# Designing a minibinder against peptidoglycan-associated lipoprotein

Target, peptidoglycan-associated lipoprotein: MKFKVFGALGLALVLAACSDGNTNKGDSTGAGAATQEAGPVPGSEADLVANVGDRVFFELNQNQLSSDARAILDKQAAWLARYPQVSIQLAGNCDDRGTEEYNIALGQRRANAARDYLVAKGVSASRITTISYGKDRPTADGDDEQSWSQNRNAITSVQ

Starting binder: SDDDEERRRRRREILARLIKIVRKMIDFVEEQIQEAEANGDSPSVIQFLKMIRKILIDINNFLVDLLMALL

Structure prediction before any mutation:
């Protein structure tokens, strides 16, 4: 039994390599899956990433939701209402300036701000788990504002 | 006082280290869940691993709450 994880099992279904269903109308010759499943599986994390937006961004040292952040979270709330069996994790992240303990706390406040907004939009709190990664999970590795702005976020993932 | 603030700082540092350890444990359990799902392991095994993950997340968040109270 492999110890190394097939980390994309729930995600990899999005990448079915072959054509299927509707390709029967489009004259696909593959016995495997058709590109008609090429879109993300509805209600999956790939669907969230592709069709909704999985992350919102913050200004330095802030956990206030911008209008752009609220627009994304509005779409997430509607998506979660459409797929009521889905539970999510909100991970709060920071750029690498400041102490670890400060950034752990700031990341948690960012995750909480996003969670509280979704709850206010009608998503049950029982469907939302929060976690803070502080500065330990950067999206970008640079030491400039372009990188730092990408690292100040709250990222939604499907549990 | 300076002594009180120094004790709070040390507590924050210890909590941050504990939080990192718990996050590594969460990562490990997440890897085990993904492997179990990929291998088609029984629903009971997967559900047990998910219970462990939930417990670890609850511990992590309790430690983060303690850390935030010391800021």
């Amino acid at each position: 039994m492999k110890f190394k994880v097939f980390g994309a099992l729930g995600l990899a279904l999005v990448l079915a390599a072959c054509s299927d269903g509707n390709t029967n109308k489009g004259d696909s010759t593959g016995a495997g899956a058709a590109t008609q499943e090429a879109g993300p599986v509805p209600g999956s994390e790939a669907d969230l990433v592709a069709n909704v937006g999985d992350r919102v961004f913050f200004e330095l040292n802030q956990n206030q939701l911008s209008s752009d952040a609220r627009a994304i979270l509005d779409k997430q709330a509607a998506w979660l209402a459409r797929y009521p069996q889905v539970s999510i994790q909100l991970a709060g992240n920071c750029d690498d300036r400041g102490t670890e303990e400060y950034n752990i706390a700031l990341g948690q406040r960012r995750a909480n701000a996003a969670r509280d907004y979704l709850v206010a939009k009608g998503v049950s709190a029982s469907r939302i788990t929060t976690i803070s990664y502080g500065k330990d999970r950067p999206t970008a590795d640079g030491d400039d504002e372009q990188s730092w702005s990408q690292n100040r976020n709250a990222i939604t993932s499907v549990q | 006082s300076d002594d009180d603030e120094e004790r709070r700082r040390r507590r924050r540092e210890i909590l941050a280290r504990l939080i990192k350890i718990v996050r590594k444990m969460i990562d490990f359990v997440e890897e085990q869940i993904q492997e179990a799902e990929a291998n088609g392991d029984s629903p009971s095994v997967i559900q047990f691993l998910k219970m462990i993950r939930k417990i670890l997340i609850d511990i992590n968040n309790f430690l983060v709450d303690l850390l935030m109270a010391l800021l």

All structures and binding effects described here are computed, and none is measured.

## The two binder helices

The first trial combines Asn61Asp and Leu67Phe in the binder's second helix. Asn61 hydrogen-bonds to the backbone of the target's Thr130, and Leu67 rests against the target's Glu101 and Ile104. When both are introduced into the starting design, predicted binding is greatly weakened, so that design remains the template, the best so far on which trials are built. The variant has no reliable modelled position on the target. Aspartate cannot donate a hydrogen bond as asparagine can, and phenylalanine may be too bulky for leucine's place, but either or both could be responsible.

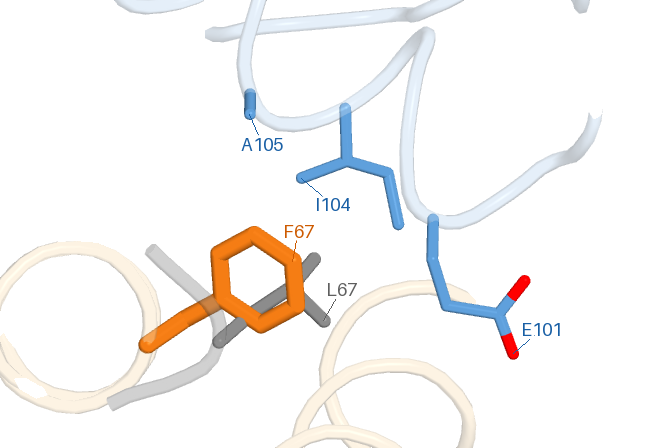
Leu67Phe near the target's Glu101, Ile104 and Ala105, with the old side chain in gray, the new one in orange and target residues in blue. These views use one predicted model apiece and draw its polar contacts as dashes; the text goes by what most predictions agree on, which may be fewer bonds.

Trial 2 pairs Glu13Lys in the first helix with Ile57Leu in the second. Glu13 lies close to the like-charged Glu101 of the target, while Ile57 packs against the target's strand residue Thr129. The variant is predicted to bind better and becomes the template. Lys13 only grazes Glu101, and Leu57 lightly touches the target's Gln89, Thr129 and Ile131. Relief of charge repulsion is a plausible reason, although the trial does not separate the replacements.

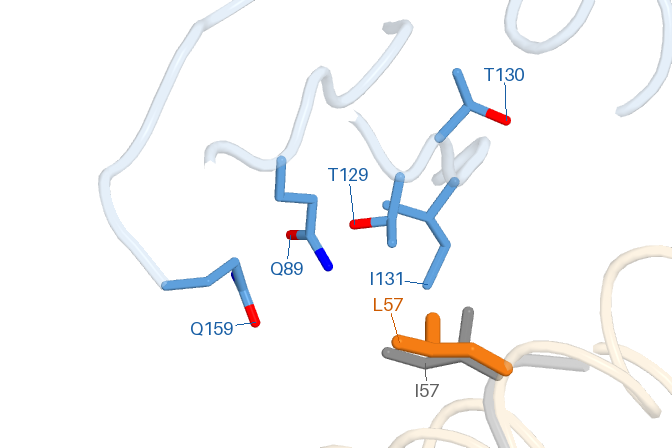
Ile57Leu with the target's Gln89, Thr129, Thr130, Ile131 and Gln159.

## The first helix

Trial 3 makes Lys20Leu and Arg23Met. Lys20 forms salt bridges with the target's Glu100 and Asp136. Arg23 also pairs with Asp136, packs against it and Tyr133, and hydrogen-bonds to the target's backbone around Tyr133. Versus the template, this variant is predicted to be a far weaker binder, and it is dropped. Leu20 merely rests on Glu100, and Met23 on Tyr133. This acidic patch probably needs positive, hydrogen-bonding partners, though the share of each position is unknown.

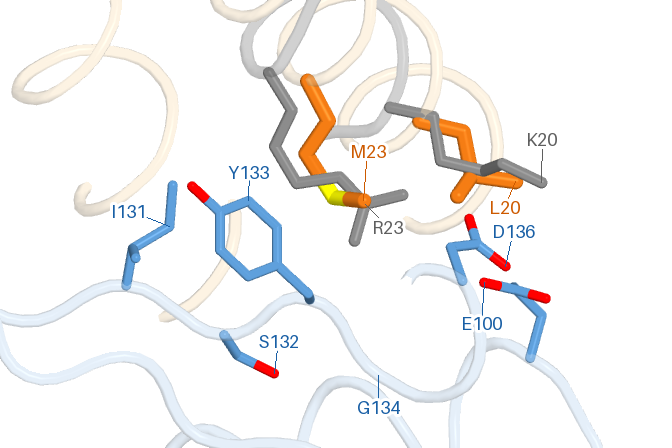
Lys20Leu and Arg23Met with target residues including Glu100, Ser132, Tyr133 and Asp136.

Trial 4 combines Arg12Gln with Glu35Tyr. Arg12 lies against the target's Glu101, and Glu35 has no lasting contact with the target. In silico, the pair should not appreciably alter affinity, and the template stays. Gln12 still packs on Glu101, and Tyr35 finds no partner, which suggests that position 12 can make its contact without a charge.

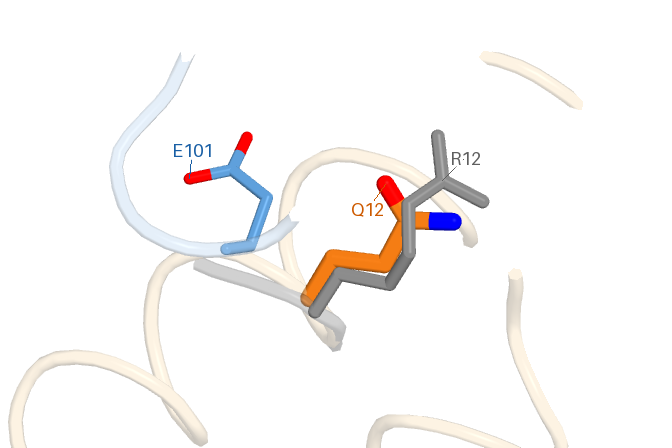
Arg12Gln beside the target's Glu101.

Trial 5 is Gln34Lys, at a binder position with no steady target contact. Under this replacement, predicted affinity holds steady, and it is not kept. Lys34 is equally unengaged, so its charge apparently has nothing to act on.

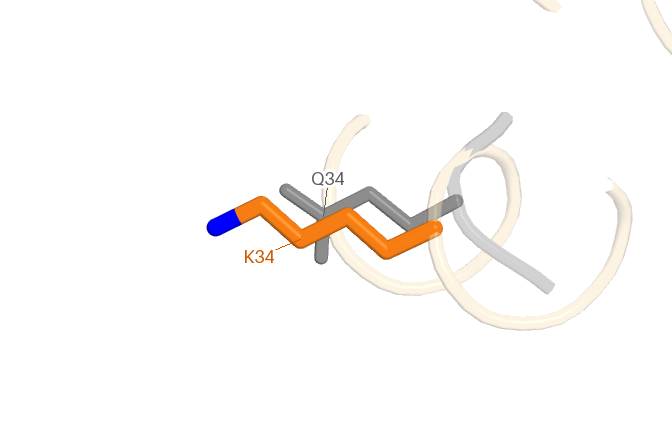
Gln34Lys, with no target residue near enough to be drawn.

## The second helix along the target's strand and helix

Trial 6 combines the reversion Leu57Ile with Asn60Phe. Leu57 brushes the target's Gln89, Thr129 and Ile131, and Asn60 brushes Ile131. When these are introduced into the template, predicted binding is essentially unchanged, and neither is adopted. Ile57 packs on Thr129, and Phe60 on Ile131 and Ser132. The binder's Arg23 and Ile26 also reach Ile131, and its Asp27 hydrogen-bonds to the target's Tyr133. However, the binder's Val64 loses its packing on Ile104, as does Met68 on Arg109, so gains along the target's strand may be offset along its helix.

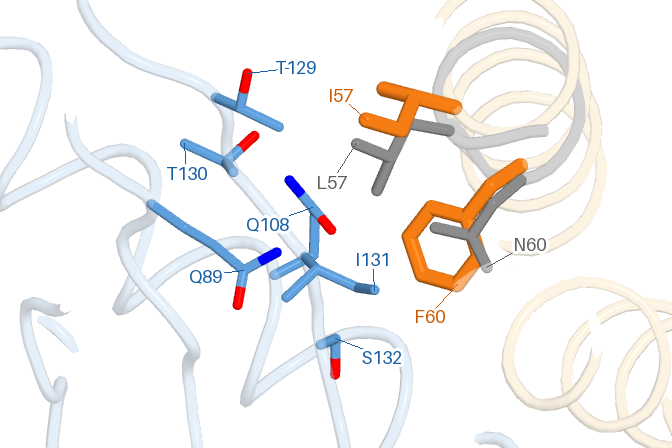
Leu57Ile and Asn60Phe with target residues including Thr129, Ile131 and Ser132.

Trial 7 is Met68Asp, near the end of the second helix, where methionine lies across the target's Ala105, Gln108 and Arg109. The Met68Asp variant is predicted to bind better and becomes the template. Asp68 keeps the contact with Ala105 and forms a salt bridge with Arg109, and this charge pairing likely explains the gain. Elsewhere, the binder's Lys13 now pairs with Glu101, Asn61 adds a hydrogen bond to Thr130, and Leu71 packs on Tyr102, while Ala16 loses its contact with the target's Glu101.

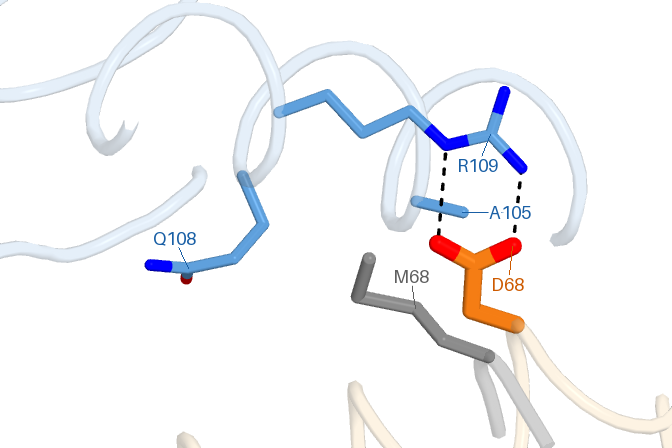
Met68Asp with the target's Ala105, Gln108 and Arg109.

Trial 8, Asn61Tyr, replaces the residue that hydrogen-bonds to the target's Thr130, including its backbone. Versus the template, the variant is predicted to be about an equally good binder, and Asn61 stays. Tyr61 gives up those bonds and packs on the target's Gln108, which may compensate. The bonds therefore seem dispensable, and their loss alone is unlikely to explain the first trial.

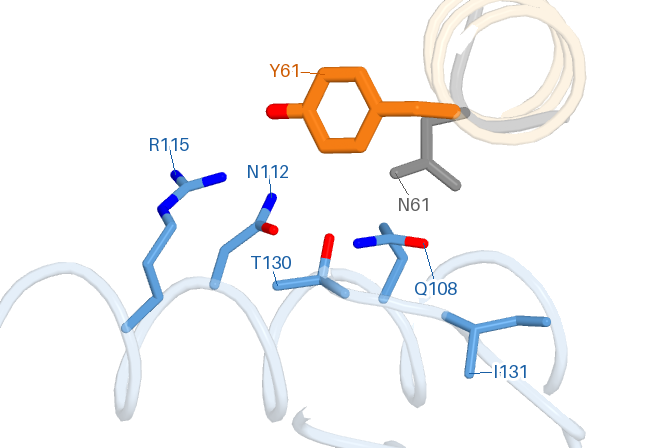
Asn61Tyr with the target's Gln108, Asn112, Arg115, Thr130 and Ile131.

## The edges of the interface

Trial 9 pairs Arg11Met with Glu30Lys in the first helix. Arg11 makes no steady target contact, and Glu30 just reaches the target's last residue, Gln159. In silico, these replacements should leave affinity about where it is, and the template stands. Met11 has no partner and Lys30 only skims Gln159, so both positions are probably too peripheral for their charges to matter.

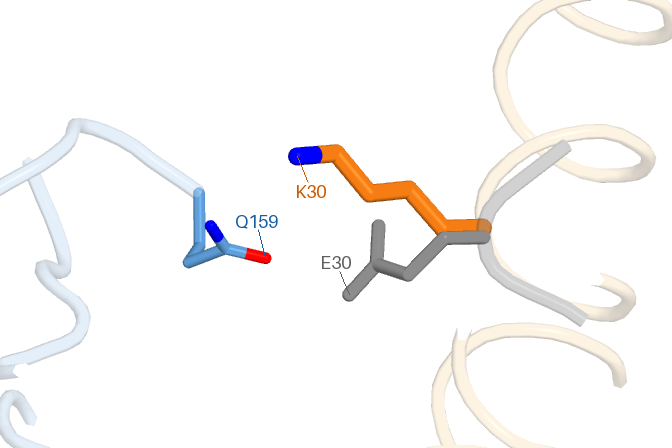
Glu30Lys near the target's Gln159.

Trial 10 is Asp68Ile, at the residue that touches the target's Ala105 and pairs with Arg109. Under this replacement, predicted affinity goes down, and Asp68 is retained. Ile68 packs on Ala105 and Gln108 but cannot form the salt bridge. The binder shifts, regaining Ala16's contact with Glu101 but losing those of Leu57 with Thr129 and Leu71 with Tyr102, along with one of Asn61's bonds to Thr130. As with methionine, nonpolar packing seems a poor substitute for a charge opposite Arg109.

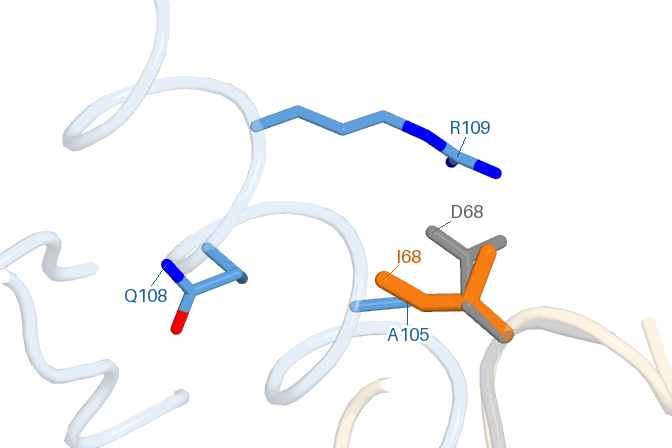
Asp68Ile with the target's Ala105, Gln108 and Arg109, the old binder overlaid on the new pose.

Trial 11 applies Gln34Lys to the present template, in which Gln34 faintly touches the target's Val5. When it is introduced, predicted binding is again essentially unchanged, and it is set aside. Lys34 has no lasting contact, so the touch on Val5 appears to be worth little.

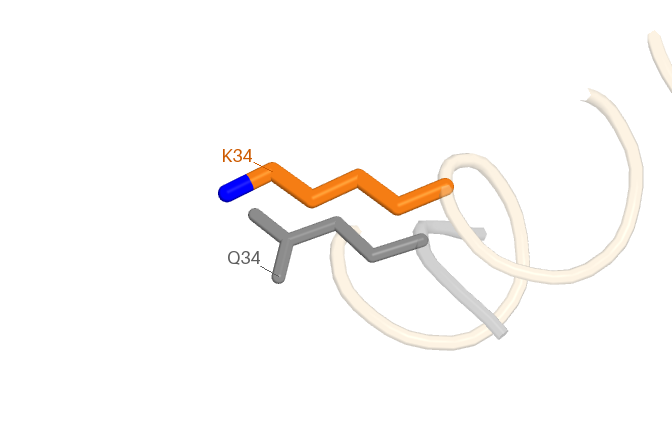
Gln34Lys, with no target residue within drawing range.

## Opposite the target's Ile131

Trial 12 makes Asn60Phe alone, where asparagine only grazes the target's Ile131. The variant is predicted to bind about as well, and the template is unchanged. Phe60 packs on Ile131 and Ser132. The binder's Ile26 gains contact with Ile131, Ala16 with Glu101, and Asp27 hydrogen-bonds to Tyr133. Against this, the binder's Lys13 and Asp27 lose their salt bridges to the target's Glu101 and Arg137. The ring fits, but seemingly trades one set of interactions for another.

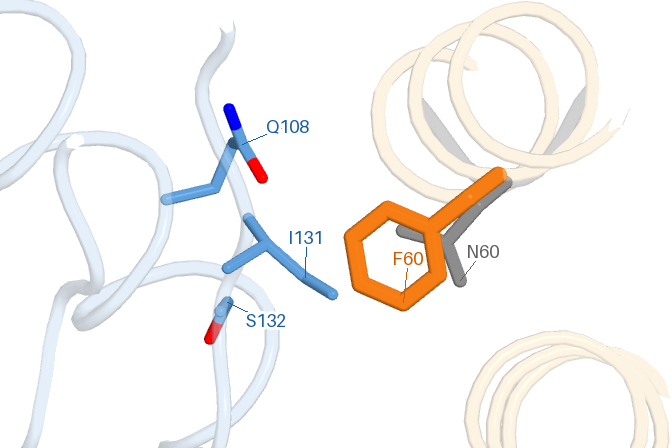
Asn60Phe with the target's Gln108, Ile131 and Ser132.

Trial 13 joins Glu30Lys to Asn60Phe, at positions lightly touching the target's Gln159 and Ile131 respectively. Versus the template, the variant is expected to be a comparable binder, and it is not carried forward. Lys30 skims the target's Gln89 and Ser157, while Phe60 again covers Ile131 and Ser132. The binder's Arg23 and Ile26 meet Ile131 and Asp27 bonds to Tyr133, but Lys13 loses its salt bridge and Asn61 its bonds to Thr130. Once more, added packing appears to cost polar contacts.

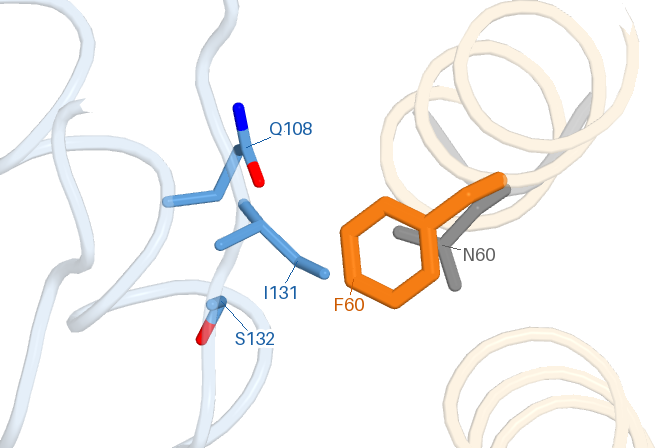
Asn60Phe, here accompanied by Glu30Lys, with the target's Gln108, Ile131 and Ser132.

## The ends of the helices and the loops

Trial 14, Lys13Arg, replaces the lysine paired with the target's Glu101. In silico, it should make little difference to affinity, and Lys13 remains. Arg13 scarcely reaches Glu101, and the binder's Arg23 stops packing on Asp136. Avoiding a negative charge at position 13 may matter more than forming a salt bridge.

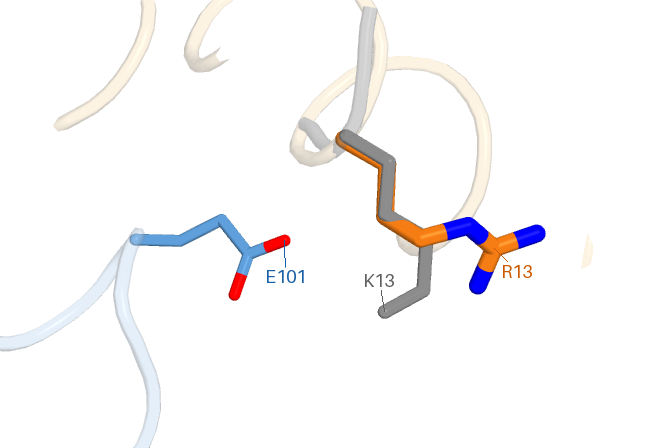
Lys13Arg beside the target's Glu101.

Trial 15 is Arg53Trp in the second helix, where arginine hydrogen-bonds to the target's Gln159. Under this replacement, computed affinity stays level, and the template is kept. Trp53 lies against the target's Thr129 and Gln159, so aromatic packing may roughly repay the lost bond.

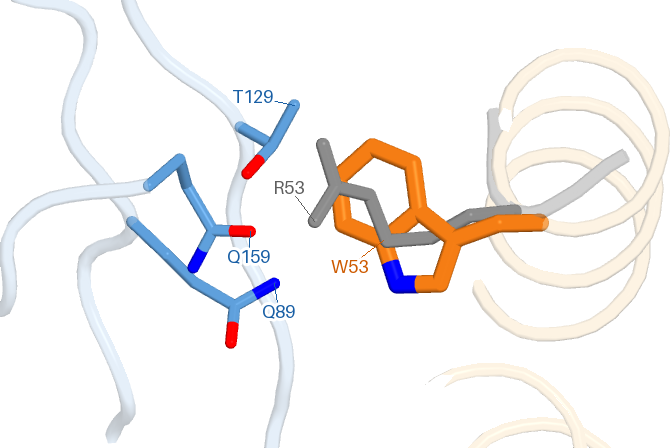
Arg53Trp with the target's Gln89, Thr129 and Gln159.

Trial 16 makes Asp41Trp in the loop between the binder's helices, where aspartate has no steady target contact. When it is introduced, predicted binding is much the same, and it is not adopted. The binder shifts on the target, yet Trp41 finds no lasting partner, which probably explains why its large surface adds nothing.

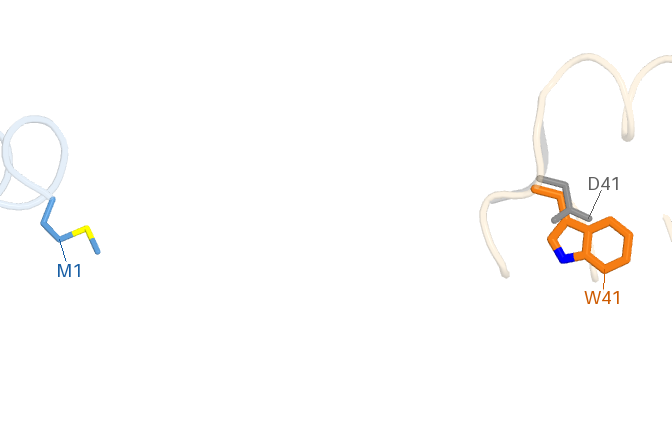
Asp41Trp near the target's Met1.

Trial 17, Leu71Ile, changes the binder's last residue, which rests on the target's Glu101 and Tyr102. The variant is predicted to bind about equally well, and Leu71 stays. Ile71 keeps only Tyr102. The binder moves, bringing Ala16 against Glu101 and breaking Lys13's salt bridge. Either aliphatic side chain seems adequate here.

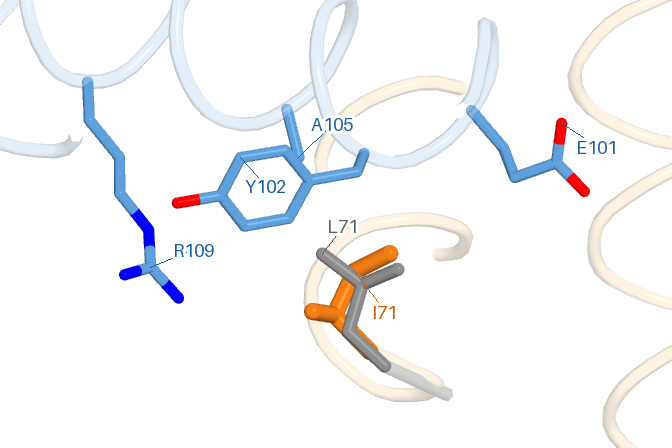
Leu71Ile with the target's Glu101, Tyr102, Ala105 and Arg109.

Trial 18 is Lys54Glu, reversing a charge in the second helix that barely reaches the target's Thr129. Versus the template, the variant is predicted to bind similarly, and it is not kept. Glu54 makes no steady contact, while the binder's Lys20 gains packing on Glu100. Position 54 has no charged partner on the target, which likely explains the tolerance.

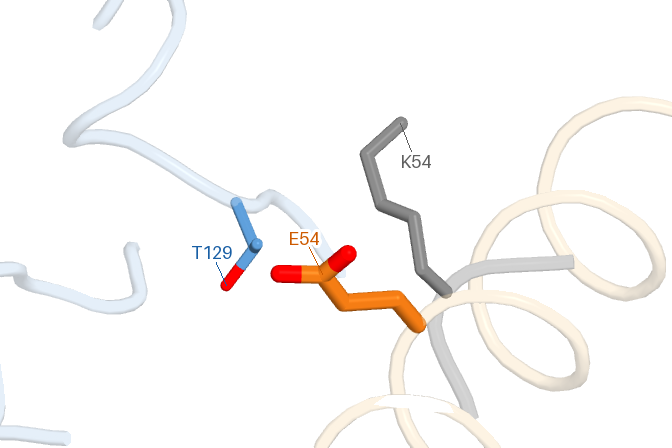
Lys54Glu near the target's Thr129.

Trial 19, Asp68Gly, removes the side chain that packs on the target's Ala105 and pairs with Arg109. In silico, it should lower affinity, and the template stands. Gly68 has no steady contact and the binder shifts. Glycine may also loosen the helix, but the missing negative charge is what it shares with methionine and isoleucine.

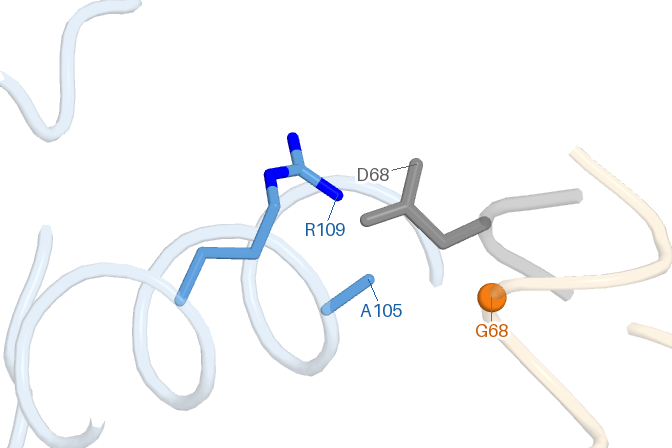
Asp68Gly with the target's Ala105 and Arg109.

## The resulting design and what the target wants

The best design carries Glu13Lys, Ile57Leu and Met68Asp. It is predicted to bind far better than the start, with a confidently modelled interface.

Final binder: SDDDEERRRRRRKILARLIKIVRKMIDFVEEQIQEAEANGDSPSVIQFLKMIRKILLDINNFLVDLLDALL

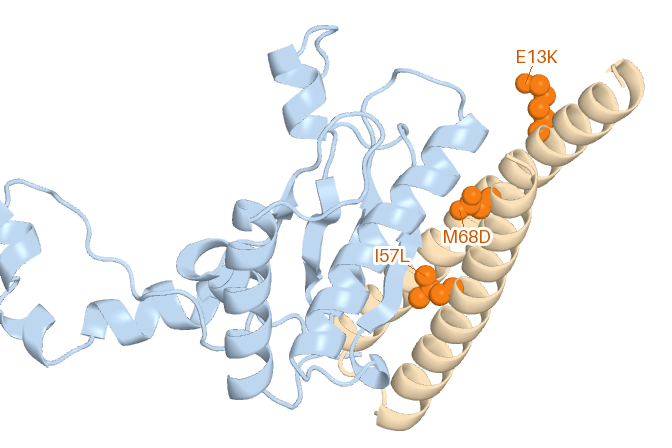
The final complex, with the target in pale blue, the binder in pale orange and the side chains that differ from the start as orange spheres.

The predictions favor matching the target's charges. The binder's Lys20 and Arg23 serve the target's Glu100 and Asp136, with Arg23 also bonding to the Tyr133 backbone. Position 13 does equally well with lysine or arginine facing Glu101, though its benefit over glutamate is never isolated. The clearest single preference is for aspartate at 68, opposite the target's Arg109. The binder's Asp27 pairs with Arg137 but is never varied.

Aliphatic side chains supply the packing: the binder's Ile19, Val64 and Leu67 on the target's Ile104, Leu57 on Thr129 and Ile131, and leucine or isoleucine at 71 on Tyr102. Aromatic rings at binder positions 53, 60 and 61 are tolerated without predicted gain, as are the replacements tried at 11, 12, 30, 34, 35, 41 and 54.

The predictions argue against making 20 and 23 nonpolar together, combining Asp61 with Phe67, and leaving position 68 uncharged.